# Fitting a nanobody to a flavodoxin-like domain

The target is a flavodoxin-like domain-containing protein from Actinomycetes, possibly just one domain of it. The site spans several strands and neighbouring loops, with a mix of aromatic and charged side chains.

Target sequence: MTVHLTYGTATHTGSELAQLITERTGITFNSHDSYYRGKYEAADIPAGRVEIQPNTIPSDDGHDDLYTPNHPDIRTLLLISTSDPNRDLTTQLGSIDGLHPLTERAT

Starting nanobody, the first baseline: QVQLVESGGGLVQAGGSLRLSCAASGFEDSIKVMAWYRQAPGKEREWVAAIKLRRGSTKYADSVKGRFTISRDNAKNTVYLQMNSLKPEDTAVYYCYVIAENMYWGQGTQVTVSA

This is the structural model for those sequences.
Amino acid sequence: MTVHLTYGTATHTGSELAQLITERTGITFNSHDSYYRGKYEAADIPAGRVEIQPNTIPSDDGHDDLYTPNHPDIRTLLLISTSDPNRDLTTQLGSIDGLHPLTERAT
Amino acid sequence: QVQLVESGGGLVQAGGSLRLSCAASGFEDSIKVMAWYRQAPGKEREWVAAIKLRRGSTKYADSVKGRFTISRDNAKNTVYLQMNSLKPEDTAVYYCYVIAENMYWGQGTQVTVSA
């Protein structure tokens, strides 16, 4: 069973959030620049993966959509997919001002 | 409950073709992007192709342009990767990747291209 935890922030950029998470958790992100999703940060963790991306979906026609339209104020998303949800990780994330849990889904 | 199911992988000689499928279920209308990634042994997972579902726009990694085509079934959350003119360097596990409210990975399907 895999758990998908989504957090969001209205105030931090992707690079700022990556730095804050690295400081709290030791997770080391790699930066990516994707043709279809723009710049994002990604890290593999022992039981899963963490990605940080904008809430906007880049569009070729200038009409950008949102990944989470129910949260239009959110600029940056933190996406966690893990088979071993770690209470230490969620506690460490709770120490980051302006970072809010949005959704949780299991697969 | 959401699910991603890849199929269509296998062993093929260089110059051959394969067609991969990824069926996404349980997402309703929430999927924004479907993509293919691949991972060869000892390497990072690399992006191959993507399709944005709202408008159907497609993008490809330079290494596969002209050889691979991503497409979707308009009535379903199913995408395909038609892989032509396959090379040994295309050998990898191919993963379906979905972006909705979060990221979702399939289990992967092995593609092996022999010289």

All structures and binding effects here are computed, not measured. Numbering runs sequentially along each chain rather than following an antibody scheme. Residues belong to the binder unless marked as the target's.

## 1. Lys52Ile + Asn102Phe

Lys52 in CDR2 hydrogen-bonds to the backbone of target Pro58. Asn102 in CDR3 touches target His4 and Leu79 and hydrogen-bonds to target Leu5 and Thr6. What happens when both turn hydrophobic?

Result: Predicted binding is improved, and this mutant becomes the baseline. Ile52 rests on target Ile57, while Phe102 lies against target His4, Leu5, Thr103, Glu104 and Arg105. Burying nonpolar surface may outweigh the lost hydrogen bonds, though neither mutation is isolated.

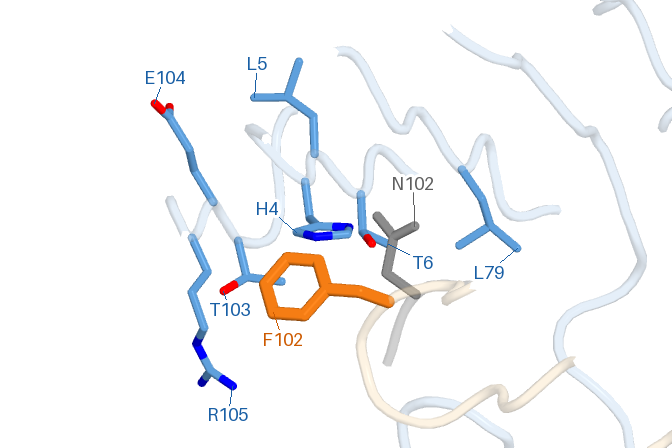
Asn102Phe near target His4, Thr103 and Arg105, with the old side chain gray, the new one orange and target residues blue. The close-ups each come from a single predicted structure, whose polar contacts are dashed; the discussion ignores those that don't recur across predictions.

## 2. Arg54Lys + Ile99Gln

Arg54 in CDR2 forms a salt bridge with target Asp65, and Ile99 in CDR3 touches target Tyr67. How does this pair of changes fare?

Result: The mutant comes out ahead in the prediction and is the new baseline. Lys54 keeps the bridge. Gln99 still meets target Tyr67 and adds a hydrogen bond to target Gln53, a plausible but unproven source of the gain.

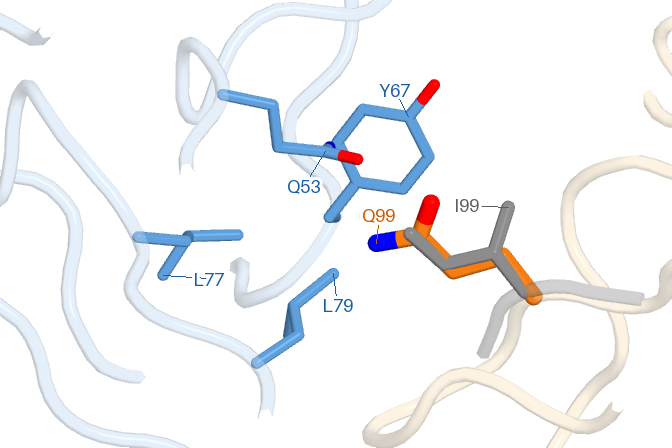
Ile99Gln beside target Gln53 and Tyr67.

## 3. Val33Asn + Tyr104His

Val33 in CDR1 sits against target Tyr36 and Tyr67. Tyr104 in CDR3 touches target His4 and hydrogen-bonds to target Arg105. What do more polar replacements do?

Result: Predicted binding is sharply reduced, so the baseline stays. Asn33 hydrogen-bonds to target Tyr67, but His104 misses target Arg105, and Glu101 loses its backbone bond to target Thr6. Either mutation could be responsible.

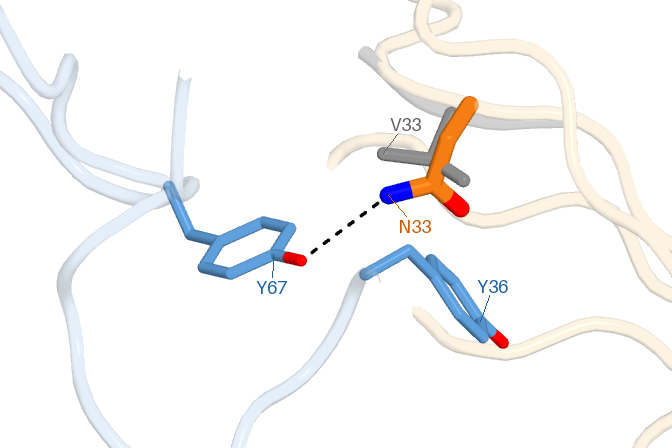
Val33Asn beside target Tyr36 and Tyr67.

## 4. Leu53Val

Leu53 in CDR2 has no lasting contact with the target. Does shortening it matter?

Result: Predicted binding is essentially unchanged, and the mutation is not kept. Val53 also stays clear of the target, which probably explains the indifference.

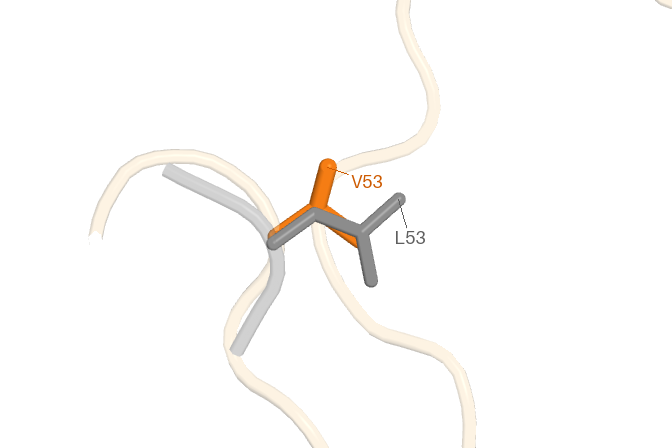
Leu53Val, with no target residue close enough to draw.

## 5. Leu53Val + Gln99Val

Leu53 lies off the interface, while Gln99 bonds to target Gln53 and touches target Tyr67. What if both become valine?

Result: The mutant falls far behind in the prediction and is dropped. Val99 keeps only the target Tyr67 contact. Since Leu53Val alone is neutral, Gln99Val is the likely cause, though the lost hydrogen bond may not explain so large a drop.

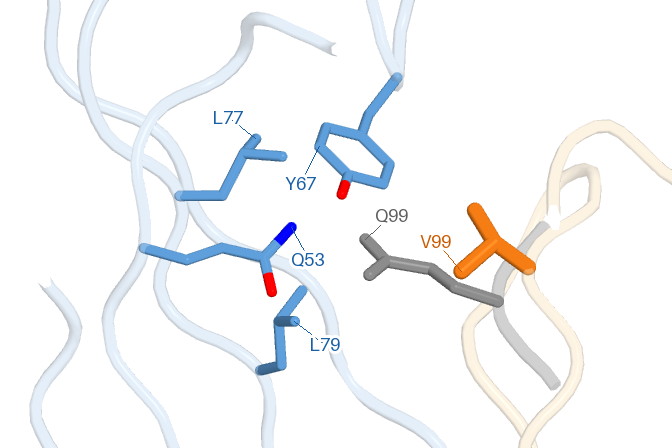
Gln99Val near target Gln53 and Tyr67.

## 6. Met103Leu

Met103 in CDR3 nestles among target Arg49, Val50, Glu51, Leu79 and Ile80, its backbone bonded to target His4. How does leucine compare?

Result: Predicted binding is greatly reduced, and methionine stays. Leu103 makes backbone bonds to target His4 and Ser81 but packs only against target Leu79. A shorter, branched chain apparently cannot fill the space as flexible methionine does.

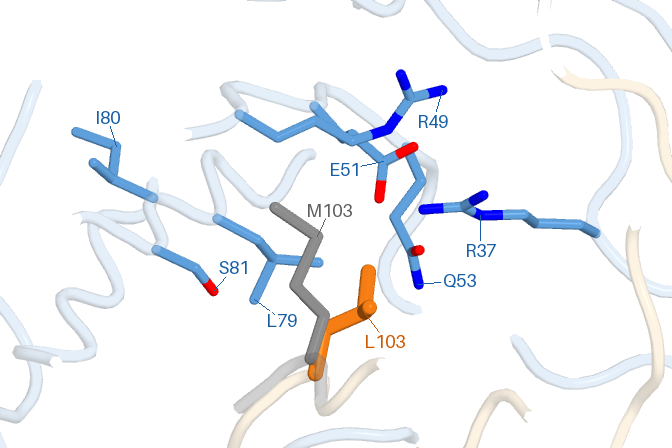
Met103Leu among target Arg49, Glu51, Leu79 and Ile80.

## 7. Gln99Thr + Glu101Tyr

Gln99 contacts target Gln53 and Tyr67. Glu101 in CDR3 touches target Thr103, pairs with target Arg105 and bonds through its backbone to target Thr6. What follows from replacing both?

Result: The prediction is about level, so the baseline stands. Thr99 loses the bond to target Gln53. Tyr101 keeps the backbone bond but trades the salt bridge for contact with target Thr68 and Asn70. Gains may offset losses, and neither lost interaction looks indispensable.

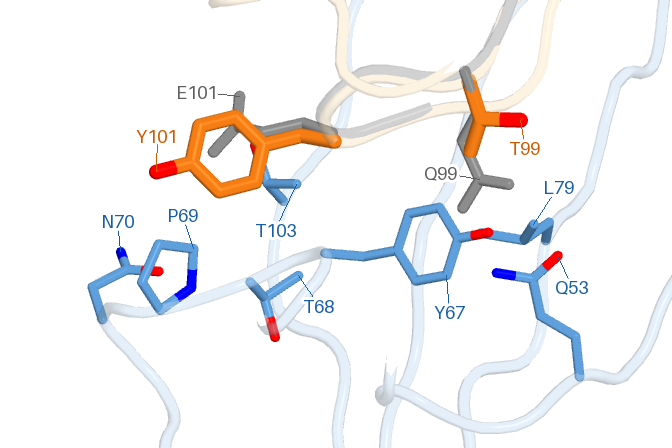
Gln99Thr + Glu101Tyr near target Gln53, Tyr67, Thr68 and Asn70.

## 8. Glu101Asp + Phe102Tyr

Glu101 pairs with target Arg105, and Phe102 spans target His4 to Thr6 and Thr103 to Arg105. What do two conservative changes do?

Result: This mutant comes out far behind in the prediction and is discarded. Asp101 retains only its backbone bond, and Tyr102 touches just target His4 and Arg105. Asp29 and Tyr104 also lose their bonds to target Arg105, suggesting that the pair unsettles the whole patch.

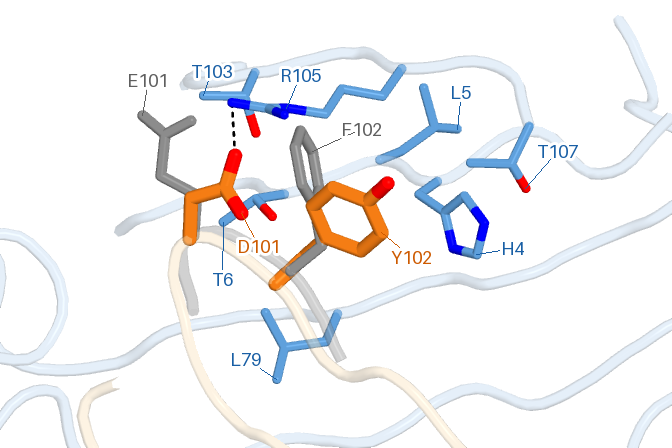
Glu101Asp + Phe102Tyr near target His4, Thr6 and Arg105.

## 9. Lys54Arg + Tyr97Trp

Lys54 pairs with target Asp65, and Tyr97 at the base of CDR3 hydrogen-bonds to target Arg37. What is the effect of enlarging both?

Result: Predicted binding is strongly reduced, and neither is kept. Arg54 preserves the bridge, while Trp97 presses on target Tyr36 and Arg37 without the hydrogen bond. Tryptophan is the likelier culprit, as earlier baselines carry Arg54.

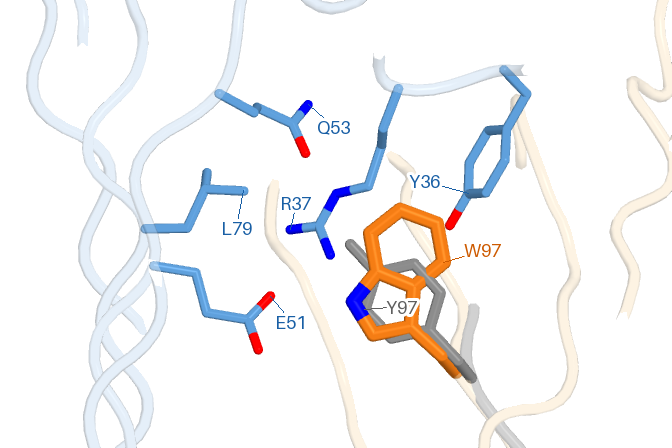
Tyr97Trp beside target Tyr36 and Arg37.

## 10. Glu101Ser

Glu101 meets target Thr103 and Arg105 through its side chain and target Thr6 through its backbone. What does a small, neutral residue do here?

Result: Predicted binding holds about steady, and Glu101 remains. Ser101 makes only the backbone bond, so the salt bridge seems to contribute little.

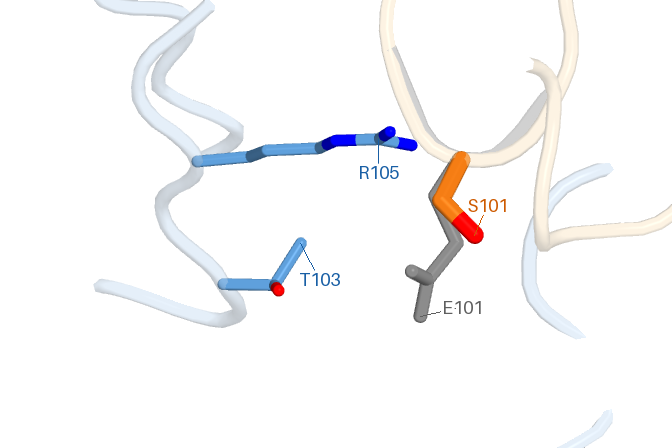
Glu101Ser near target Thr103 and Arg105.

## 11. Val33Thr + Phe102Tyr

Val33 touches target Tyr36 and Tyr67, and Phe102 covers the patch around target His4 and Arg105. What if each gains a hydroxyl?

Result: Predicted binding is about unchanged, so the baseline stays. Thr33, shaped like valine, keeps both contacts. Tyr102 retains much of the packing and hydrogen-bonds to target Thr103 and the backbone of target Glu104. Mutant 8 therefore probably suffers from Asp101 or the combination, rather than Tyr102 alone.

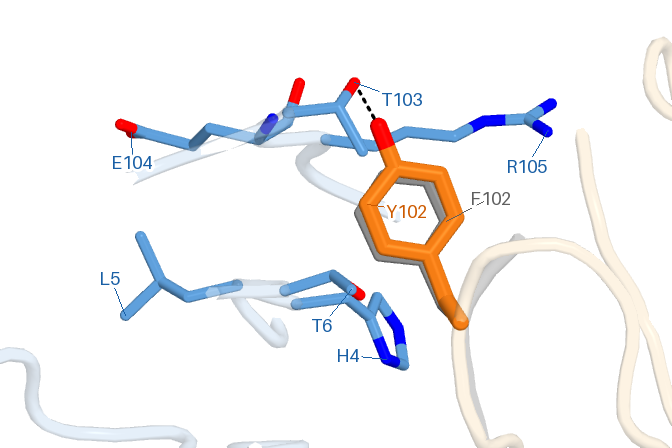
Phe102Tyr near target His4, Thr103, Glu104 and Arg105.

## 12. Met103Tyr

Met103 lies between the target strands carrying Val50 and Leu79. How does an aromatic ring fare there?

Result: The mutant lands far behind in the prediction and is set aside. Tyr103 adds bonds to the backbone of target Arg49, Leu79 and Ser81, but no longer packs against target Arg49 to Glu51 or Ile80. Glu101 also loses its bond to target Thr6. As with leucine, shape seems to matter more than extra hydrogen bonds.

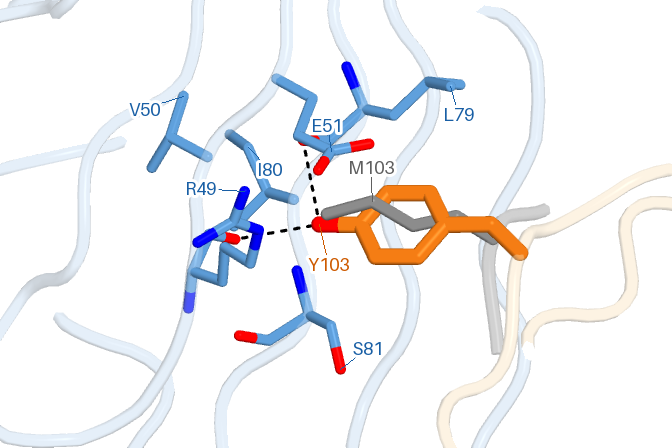
Met103Tyr among target Arg49, Val50, Glu51, Leu79 and Ser81.

## 13. Gln99Asp + Phe102Arg

Gln99 bonds to target Gln53, and Phe102 rests on a patch that includes target Arg105. What happens when both become charged?

Result: Predicted binding is heavily reduced, and the baseline is retained. The model finds no reliable placement for the binder, so contacts cannot explain the loss. Repulsion between Arg102 and target Arg105 is one possibility.

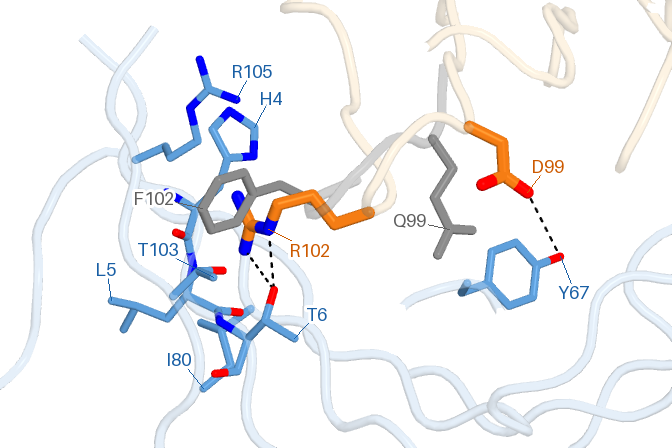
Gln99Asp + Phe102Arg near target His4, Tyr67 and Arg105.

## 14. Ala50Tyr + Phe102His

Ala50 in CDR2 touches target Tyr36, and Phe102 lies against target His4 and its neighbours. What do new rings at both positions do?

Result: The mutant comes out far behind in the prediction and is dropped. The binder's position is again uncertain. Tyr50 might crowd target Tyr36, or the smaller, polar His102 might cover its patch poorly.

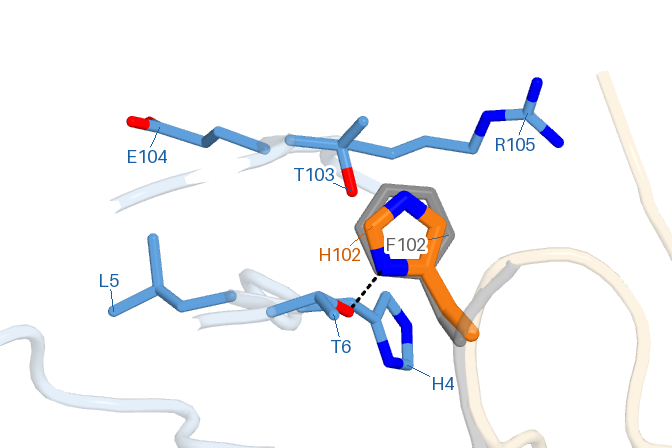
Phe102His near target His4, Thr103 and Arg105.

## 15. Ile52Leu

Ile52 rests on target Ile57. Does moving its branch point matter?

Result: There is no clear change in predicted binding, and Ile52 stays. Leu52 touches target Ile57 and also target Tyr36, suggesting that either aliphatic shape fits.

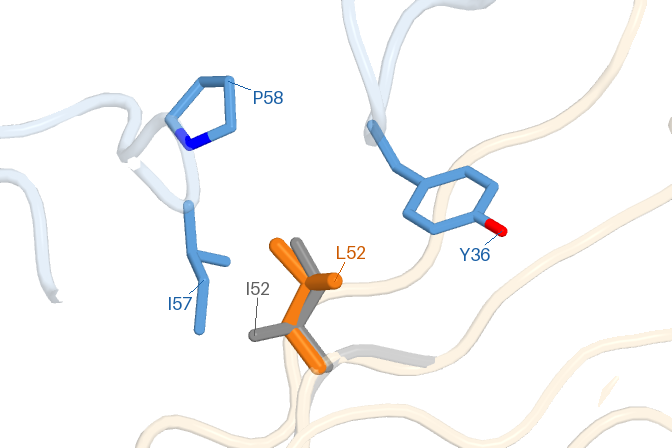
Ile52Leu near target Tyr36, Ile57 and Pro58.

## 16. Lys59Arg + Tyr104Glu

Lys59 in CDR2 lies along target Tyr35 and Tyr36 and pairs with target Asp60. Tyr104 contacts target His4 and Arg105. How do these replacements compare?

Result: Predicted binding is reduced, so neither is kept. Arg59 preserves its contacts and adds a bond to the backbone of target Tyr35. Glu104 bonds to target His4 but not target Arg105, which also loses its bridges to Asp29 and Glu101. Removing the ring is the more likely cause.

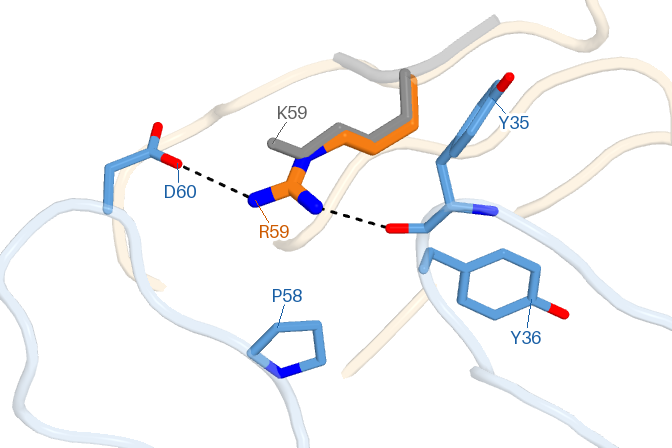
Lys59Arg beside target Tyr35, Tyr36 and Asp60.

## 17. Ala50Trp + Gln99Tyr

Ala50 touches target Tyr36, and Gln99 contacts target Gln53 and Tyr67. What does aromatic bulk at both do?

Result: A large reduction in binding is predicted, and the baseline stands. Trp50 meets target Tyr36 and Arg37, while Tyr99 touches target Tyr67 and Leu79 and bonds to target Thr68. However, Val33 loses its packing on target Tyr36 and Tyr37 its hydrogen bond to it, hinting at crowding.

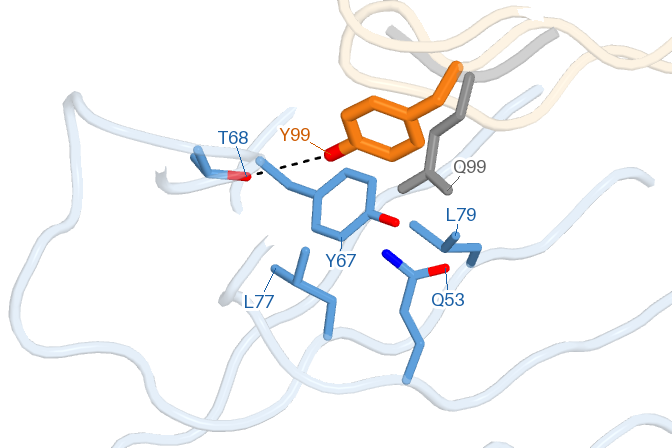
Gln99Tyr near target Gln53, Tyr67, Thr68 and Leu79.

## 18. Asp29Ala + Tyr97Trp

Asp29 in CDR1 pairs with target Arg105, and Tyr97 bonds to target Arg37. What results from shrinking one and enlarging the other?

Result: The mutant trails far behind in the prediction and is discarded. Ala29 makes no lasting contact, and Trp97 touches target Arg37 without bonding. Both Trp97 mutants fare poorly, which casts suspicion on that residue without isolating it.

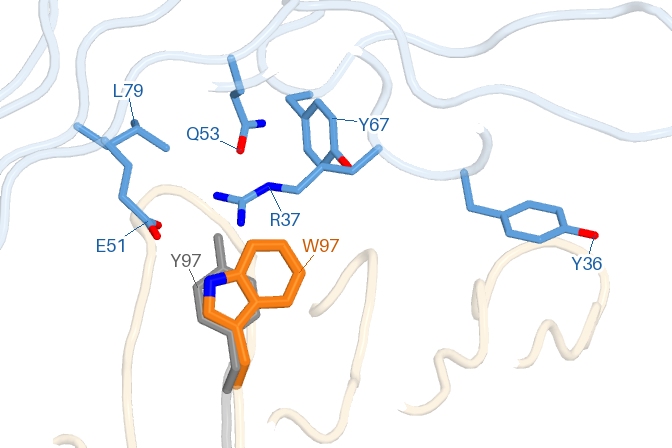
Tyr97Trp near target Tyr36, Arg37 and Glu51.

## 19. Ala100Ser

Ala100 in CDR3 only grazes target Tyr67. What does an added hydroxyl do?

Result: Predicted binding is improved, and this mutant becomes the baseline. Ser100 is just as peripheral, and the salt bridges from Arg55 to target Asp65 and from Glu101 to target Arg105 disappear. The contacts do not explain the gain.

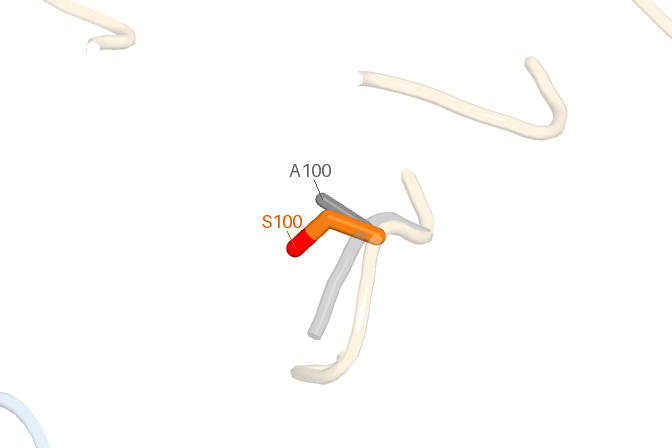
Ala100Ser, with no target residue close enough to draw.

## The best design

The best design carries Lys52Ile + Arg54Lys + Ile99Gln + Ala100Ser + Asn102Phe. It comes out far ahead of the start in the prediction, with a confidently modelled interface.

Final sequence: QVQLVESGGGLVQAGGSLRLSCAASGFEDSIKVMAWYRQAPGKEREWVAAIILKRGSTKYADSVKGRFTISRDNAKNTVYLQMNSLKPEDTAVYYCYVQSEFMYWGQGTQVTVSA

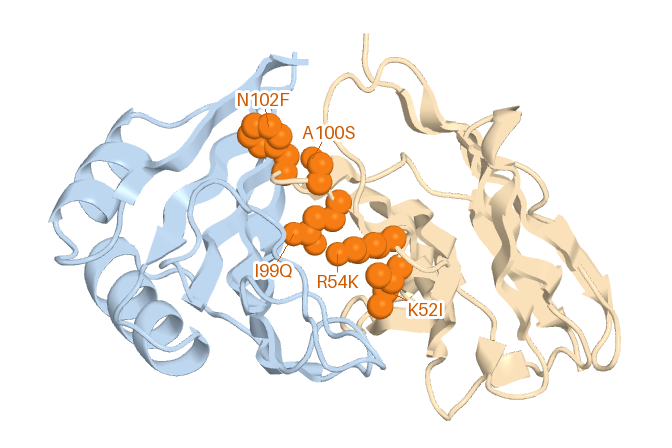
The final complex, with the target pale blue, the binder pale orange and the side chains that differ from the start as orange spheres.

## What this target wants

The predictions favor a CDR3 fitted closely to the target's strands. Flexible Met103 fills the space between target Val50 and Leu79, beside a phenylalanine or possibly tyrosine at 102. Tyr97, Gln99 and Tyr104 bond to target Arg37, Gln53 and Arg105, respectively. Serine is preferred at 100, while 101 tolerates serine and seems to contribute mainly its backbone.

Against the target's loops, the predictions favor valine or threonine at 33, a small residue at 50 and an aliphatic one at 52. Framework Tyr37 and Trp47 flank target Tyr36, and basic residues at 54, 55 and 59 face the target's aspartates.

The clearest changes to avoid are leucine or tyrosine at 103 and valine at 99. Paired mutations also argue, less directly, against bulk at 50, tryptophan at 97, aspartate at 101, arginine or histidine at 102, and replacing Tyr104.